The target was a HEPN domain-containing protein.

Target sequence: MTIMYQHAETAIKGLRVAYPSIKDPAQRIAFTGMVVVAATTSYEIEIHEALLNFIDSKHNAVLSTFAREQWNQMNGHISYPELTTGYLKYLGNQYCDYFKNLSSSQDKAQTANGHHIINSYAQVIRNRNSFVHGGMEHTSNLTFEEAIKYYKEGKYVIQWFSNTLKHTFAENSEE

Starting nanobody sequence, with each chain numbered sequentially: EVQLVESGGGLVQAGGSLRLSCVASGIAISYNILAWYRQPPGNERDWVATIGVGEPKYADSVKGRFTVSRDNAKNTLYLQMNSLEPEDTATYYCWDELEEIWGQGTLVTVSS

Structure prediction before any mutation:
């Protein structure tokens, strides 16, 4: 299957079908946890694919082999600060700066439509970490529908990350 | 207000080609996740293709025959449909997942 965010889309589809019949509060919290786990997994897959596509575009087999080994160990380290200082900064300050400017301007533009993209991304990752470490009681403030909404909004951080990696910083000077 | 308007549908012979357009307003498609869906007569909507900032993704039934692309200057999403088959007959819809907005659809009829 070649659908973007396939893991999360498949999981959420099944969870949405089952959720209305779930009455047990602990099970409802677990469904919310499963959404943020599936979301984070899909974010990692898309980030990993974007990084590999970037490095392969440089047509350097040694670099590609090295990068594939290094980036196979993301282990959930994909928070917004980690995207900037953990990945983009090592590719060059211009990538980090471009991403920060793009994400700030686009996040502000989406506020008019009621979307808080960077915050939603942070909430998905924060709640995934809380769910896997602290159990359901610690994550009870996020509803099932909020988790899905934040997942959809959070995809845009990945889109901006991918756009940054595809951006050309080529010399345009005529003089 | 966010709007999506599809066009380019029509009647075409099997083996033929069509290009569908989806013109967006109220959003900049450069940064949005957009998709094409289709609804055959009497059936549910089926996913066809998705485009974000990364590589486009396609349903297996259209892979190799259909190409999704976008023109950021015209704020337009395209679906190039080649080697059309009668099974491709459907109303084709443009979808923006974030805004949760469908276009009104454009009918494609492929005759044998």

All structures and binding outcomes described here were computed, and none was measured.

## Candidate 1

For the binder replacements I33R, E97Q and E99D, the predicted outcome was a loss of affinity against the reference, meaning the best design so far, initially the starting nanobody. In CDR1, I33 had rested against target K155, Y156 and Q159. In CDR3, E97 had formed a salt bridge with target K155, while E99 was peripheral. The candidate could not be placed reliably, so crowding by arginine and loss of the bridge remained only possible causes.

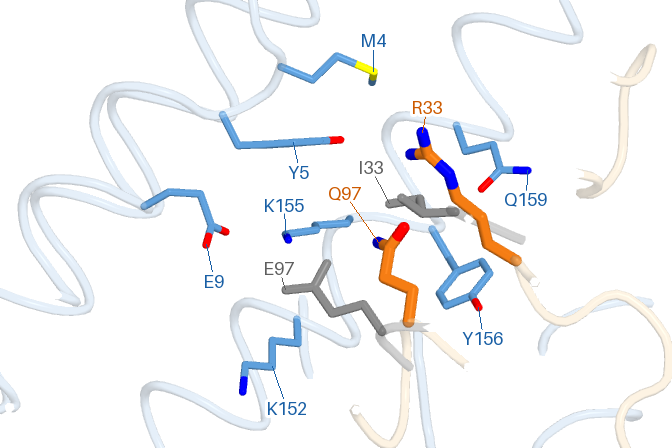
I33R and E97Q near target K155, Y156 and Q159, with old side chains gray, new ones orange and target residues blue. In every panel, a dashed line is a polar contact in that particular model; the text goes by what most predictions agree on, which may be fewer bonds.

## Candidate 2

The T50W variant was compared with the reference, and its predicted binding was judged about equivalent. T50, in CDR2, had made no lasting contact, whereas tryptophan reached target M4 and Q159. The added contact brought no evident benefit, and threonine stayed.

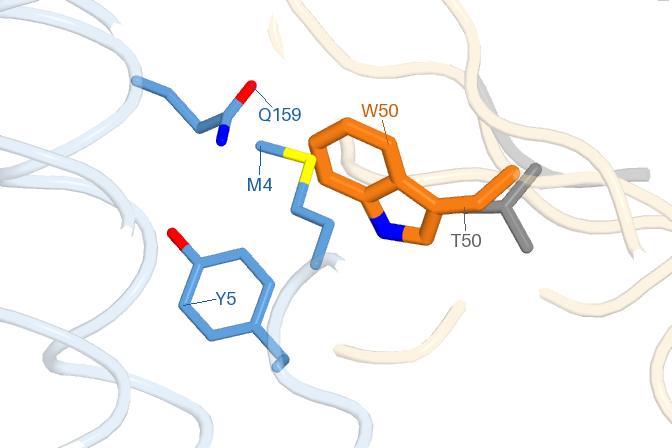
T50W with target M4, Y5 and Q159.

## Candidate 3

Carrying N32L, V53N and E55D, the binder was expected to attach less firmly. N32 had leaned on target Y156 and V53 on target Q159, while E55 only grazed target K166. No dependable structure emerged, and no single replacement could be blamed.

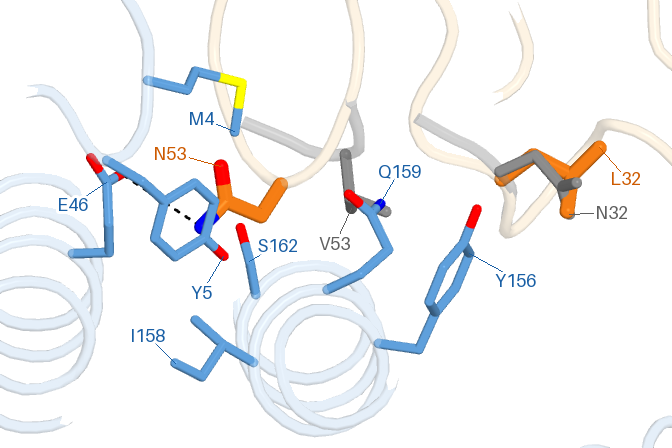
V53N and N32L with target Y156, Q159 and S162.

## Candidate 4

With G52D and E97Q, modelled recognition of the target was poorer. G52 had lain just within reach of target M4 and Q159, and E97 had paired with target K155. The binding geometry was uncertain, but aspartate may have lacked room, and neutral glutamine could not preserve a salt bridge.

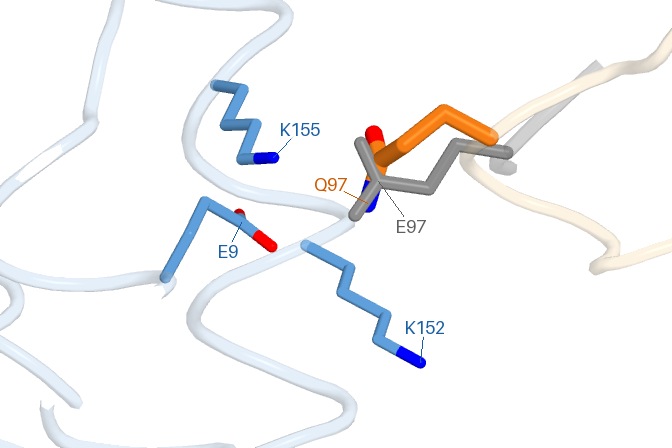
E97Q with target E9, K152 and K155.

## Candidate 5

For K57R, the prediction was essentially no change in affinity. The CDR2 lysine had lain against target M4, and arginine only brushed target T2 and M4. Either long, positive side chain seemed acceptable, and the reference kept lysine.

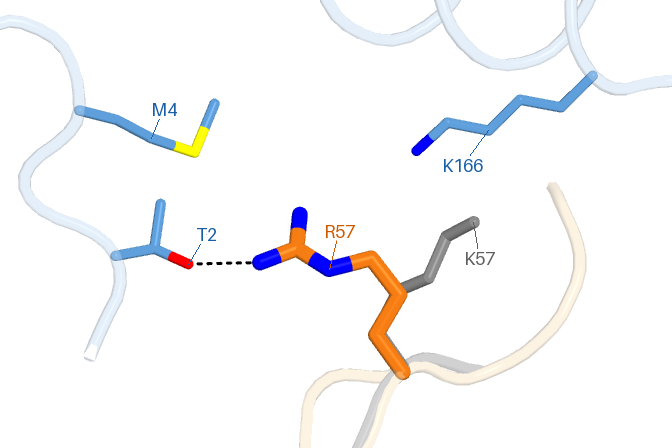
K57R near target T2, M4 and K166, with the old binder superimposed on the new pose.

## Candidate 6

Set against the reference, the variant with E55Y and L98F was predicted to bind worse. E55 had sat at the margin, but L98, in CDR3, had nestled among target H115, E153 and Y156. Either aromatic ring might have fitted poorly, and there was no trustworthy structure to distinguish them.

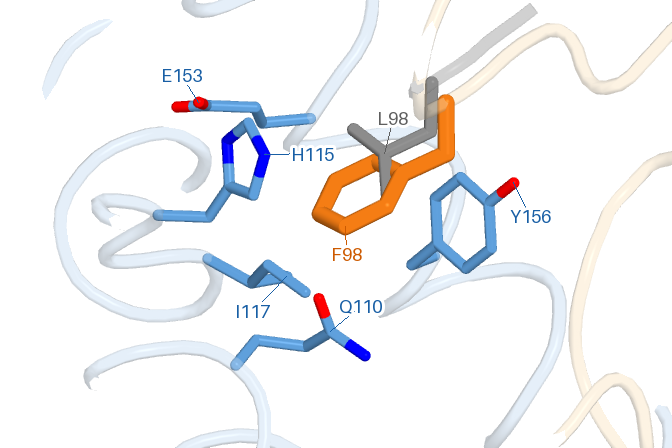
L98F with target H115, E153 and Y156.

## Candidate 7

With E55Q alone, the binder was expected to hold the target less firmly. The glancing contact of E55 with target K166 did little to explain this, and the variant's placement was unresolved. A longer-range attraction to that lysine may have been lost.

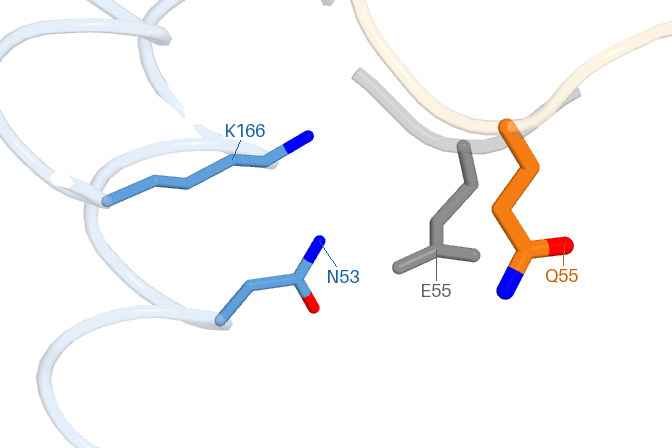
E55Q with target N53 and K166.

## Candidate 8

In the variant with V53N and E97K, predicted recognition was poorer. V53N made a nonpolar contact with target Q159 polar, and E97K reversed the charge that had faced target K155. Repulsion between lysines was plausible, although no reliable complex showed it and the replacements were not separated.

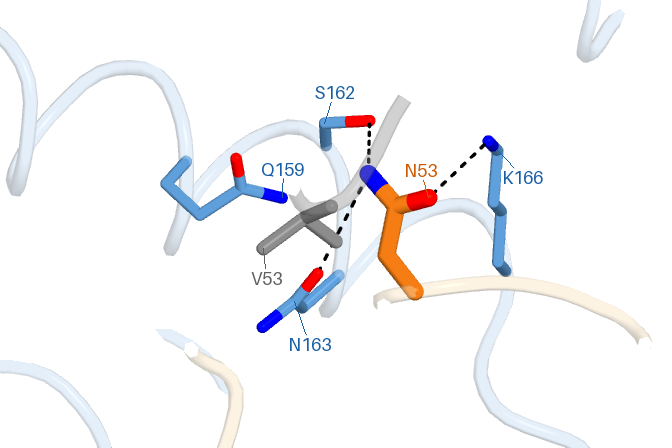
V53N with target Q159, S162, N163 and K166.

## Candidate 9

For L98Q, the computed outcome was a large loss of affinity. Leucine had offered a nonpolar surface to target E153 and the rings of H115 and Y156. The variant found no convincing binding position, perhaps because glutamine matched that site poorly in shape and its amide was costly to remove from water.

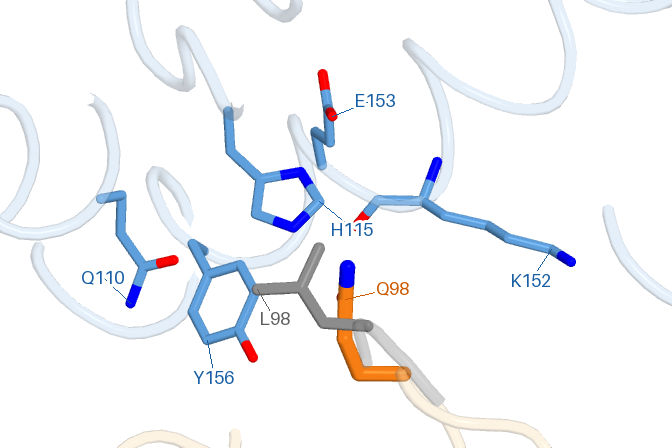
L98Q with target H115, E153 and Y156.

## Candidate 10

The L98H variant was weighed against the reference, and its modelled binding was worse. Histidine put a flat, polar ring where branched leucine had met target H115, E153 and Y156. Its contacts could not be established, but the result again suggested a need for an aliphatic fit.

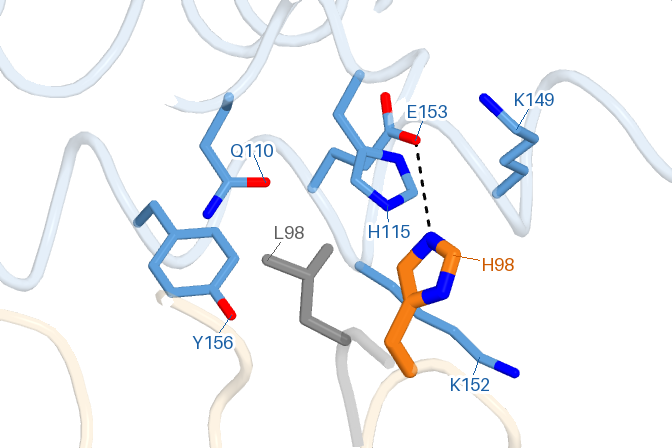
L98H with target H115, E153 and Y156.

## Candidate 11

Carrying only L98F, the binder was predicted to attach less firmly. Phenylalanine preserved hydrophobicity, yet gave no dependable complex. Taken with glutamine and histidine, it implied that the site beside target Y156 selected for leucine's size and shape as well. The starting nanobody remained the reference.

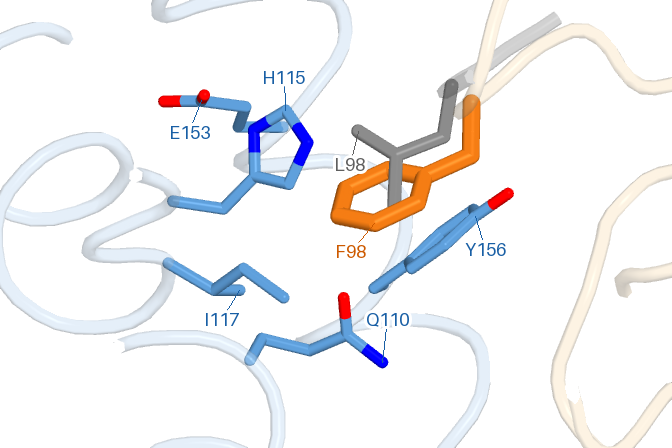
L98F with target Q110, H115, I117 and Y156.

## Candidate 12

With S30Q, N32F and G54K, predicted recognition was far better, and this candidate became the reference. S30 had lacked a steady partner, whereas Q30 made a backbone hydrogen bond with target N163. F32 kept the contact with target Y156 and extended to Q110, as suited a broad aromatic ring. G54 had only skimmed target S162 and K166, but the long, positive K54 formed salt bridges with target E46 and E49.

Elsewhere, binder Y31 gained a backbone hydrogen bond with target W160, and binder V53 met target K166. Target Y156 gained a hydrogen bond with binder E97 and lost its backbone bond with I33. Both packing and charge pairing probably helped, though their shares were unknown.

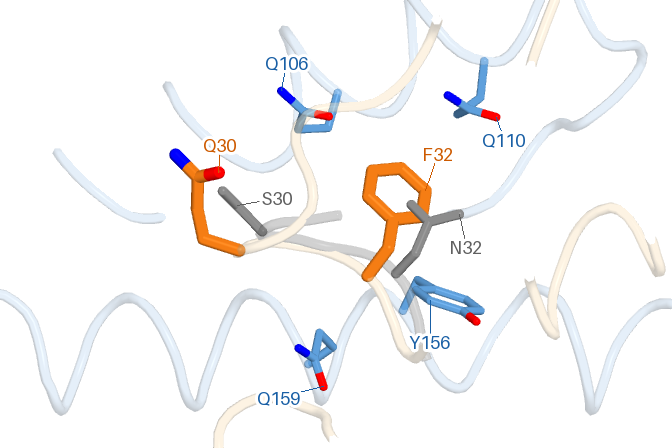
N32F and S30Q with target Q106, Q110, Y156 and Q159.

## Candidate 13

For F32S with E100N, the predicted outcome was a large loss of affinity against the new reference. The F32 ring had covered target Q110 and Y156, while the small serine scarcely reached Y156 and Q159. In CDR3, E100 had formed a salt bridge with target K152, and asparagine found no stable partner. Either loss could have mattered, and neither replacement was kept.

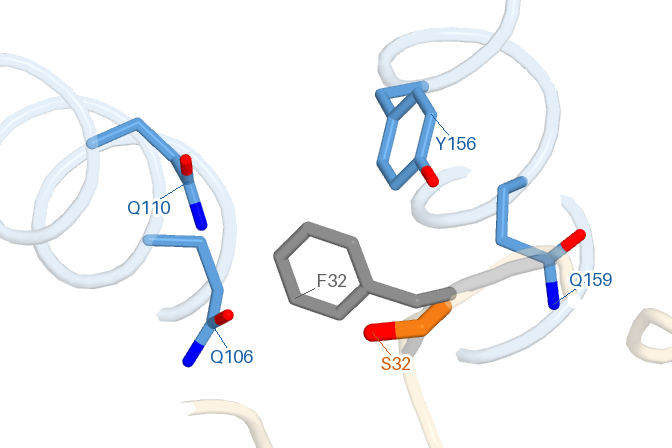
F32S with target Q106, Q110, Y156 and Q159.

## Candidate 14

Compared with the reference, the variant with V53H and E99D was predicted to bind better, and both replacements were carried forward. V53 had touched target Q159, S162, N163 and K166, with a backbone hydrogen bond to Q159. The larger, polar H53 lay against target M4, Y5, E46, Q159 and S162, hydrogen-bonded to E46, and added backbone bonds with S162 and K166.

The shorter D99 retained glutamate's hydrogen bond to target H115 but gave up its contact with N113. Target Y156 regained its backbone bond with binder I33 and lost its bond with E97. Histidine's wider reach offered an explanation, but neither replacement was tested alone.

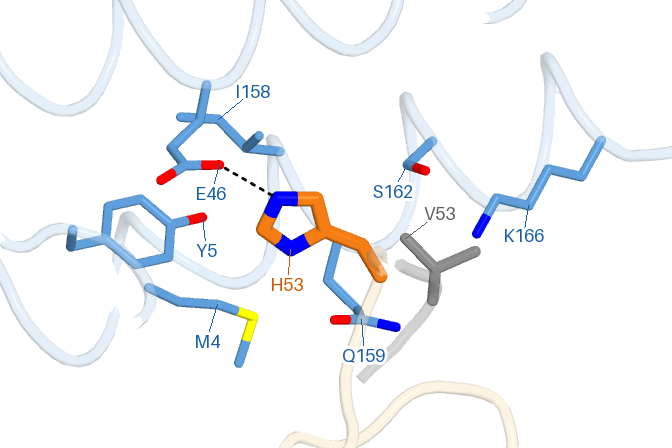
V53H with target M4, Y5, E46, Q159 and S162.

## Candidate 15

Carrying Y31F, I51V and L98A, the binder was expected to attach far less firmly, so the reference stood. Y31 had lain against target L102, Q106, W160 and N163, whereas I51 hardly met target M4. No credible complex resulted. Shortening L98 to alanine plausibly emptied the site beside target Y156, although removing the hydroxyl of Y31 or trimming I51 may also have contributed.

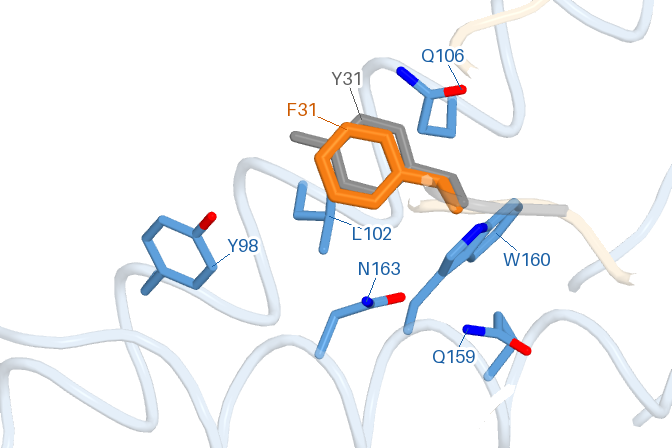
Y31F with target L102, Q106, W160 and N163.

## Candidate 16

In the I33T variant, modelled recognition was better, and the replacement was kept. Isoleucine had contacted target M4 and Y156, with a backbone hydrogen bond to the latter. Threonine, also branched but smaller, stayed against Y156 and hydrogen-bonded to target Q159, suggesting that a hydroxyl suited this partly polar spot.

Binder F32 also gained contact with target Q106 and W160, and binder G26 a backbone bond with target N113. In exchange, Q30 lost its bond with target N163, and H53 its contacts with target E46, so those interactions appeared dispensable.

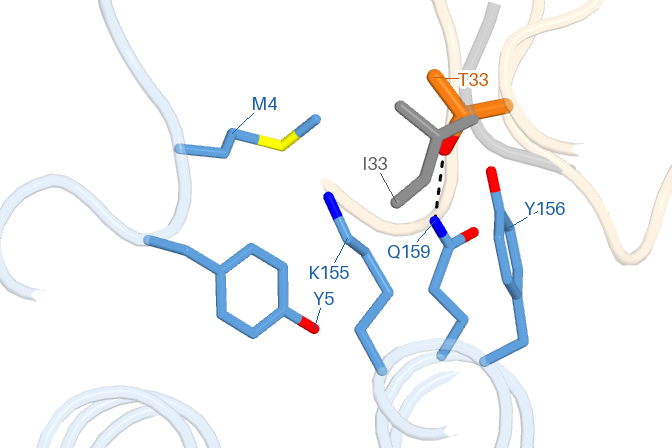
I33T with target M4, Y156 and Q159.

## The final design

Candidate 16 was the best overall, with far better predicted binding than the start and a confidently modelled interface. It carried S30Q, N32F, I33T, V53H, G54K and E99D.

Final sequence: EVQLVESGGGLVQAGGSLRLSCVASGIAIQYFTLAWYRQPPGNERDWVATIGHKEPKYADSVKGRFTVSRDNAKNTLYLQMNSLEPEDTATYYCWDELDEIWGQGTLVTVSS

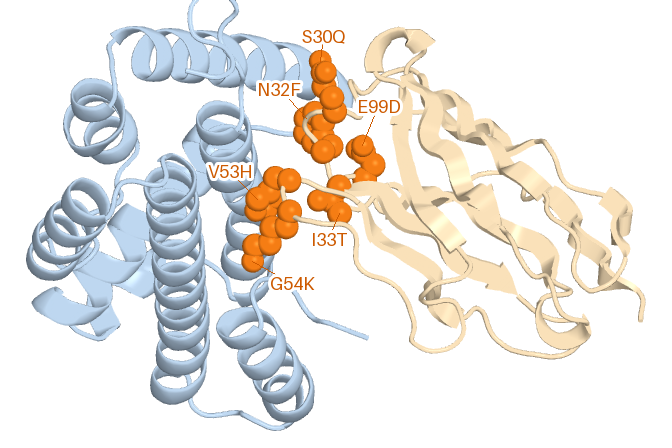
The whole final complex, with the target pale blue, the binder pale orange and side chains that differ from the start as orange spheres.

## What the predictions favored

In CDR1, the predictions favored aromatic residues at 31 and 32, together covering target L102, Q106, Q110, Y156 and W160, and a small hydrogen-bonding residue at 33 facing target Q159. In CDR2, they favored histidine at 53 against target Q159 and S162, and a positive residue at 54 for target E46 and E49. Of the retained replacements, only I33T was assessed alone.

In CDR3, they favored leucine at 98 among target H115, E153 and Y156, with acidic residues at 97, 99 and 100 facing target K155, H115 and K152, respectively.

Tryptophan at binder position 50 and arginine at 57 offered no clear predicted gain. The predictions argued against making L98 polar or aromatic and against neutralizing E55. On the weaker evidence of combined replacements, they also discouraged shrinking F32 or removing the negative charge at 97 or 100.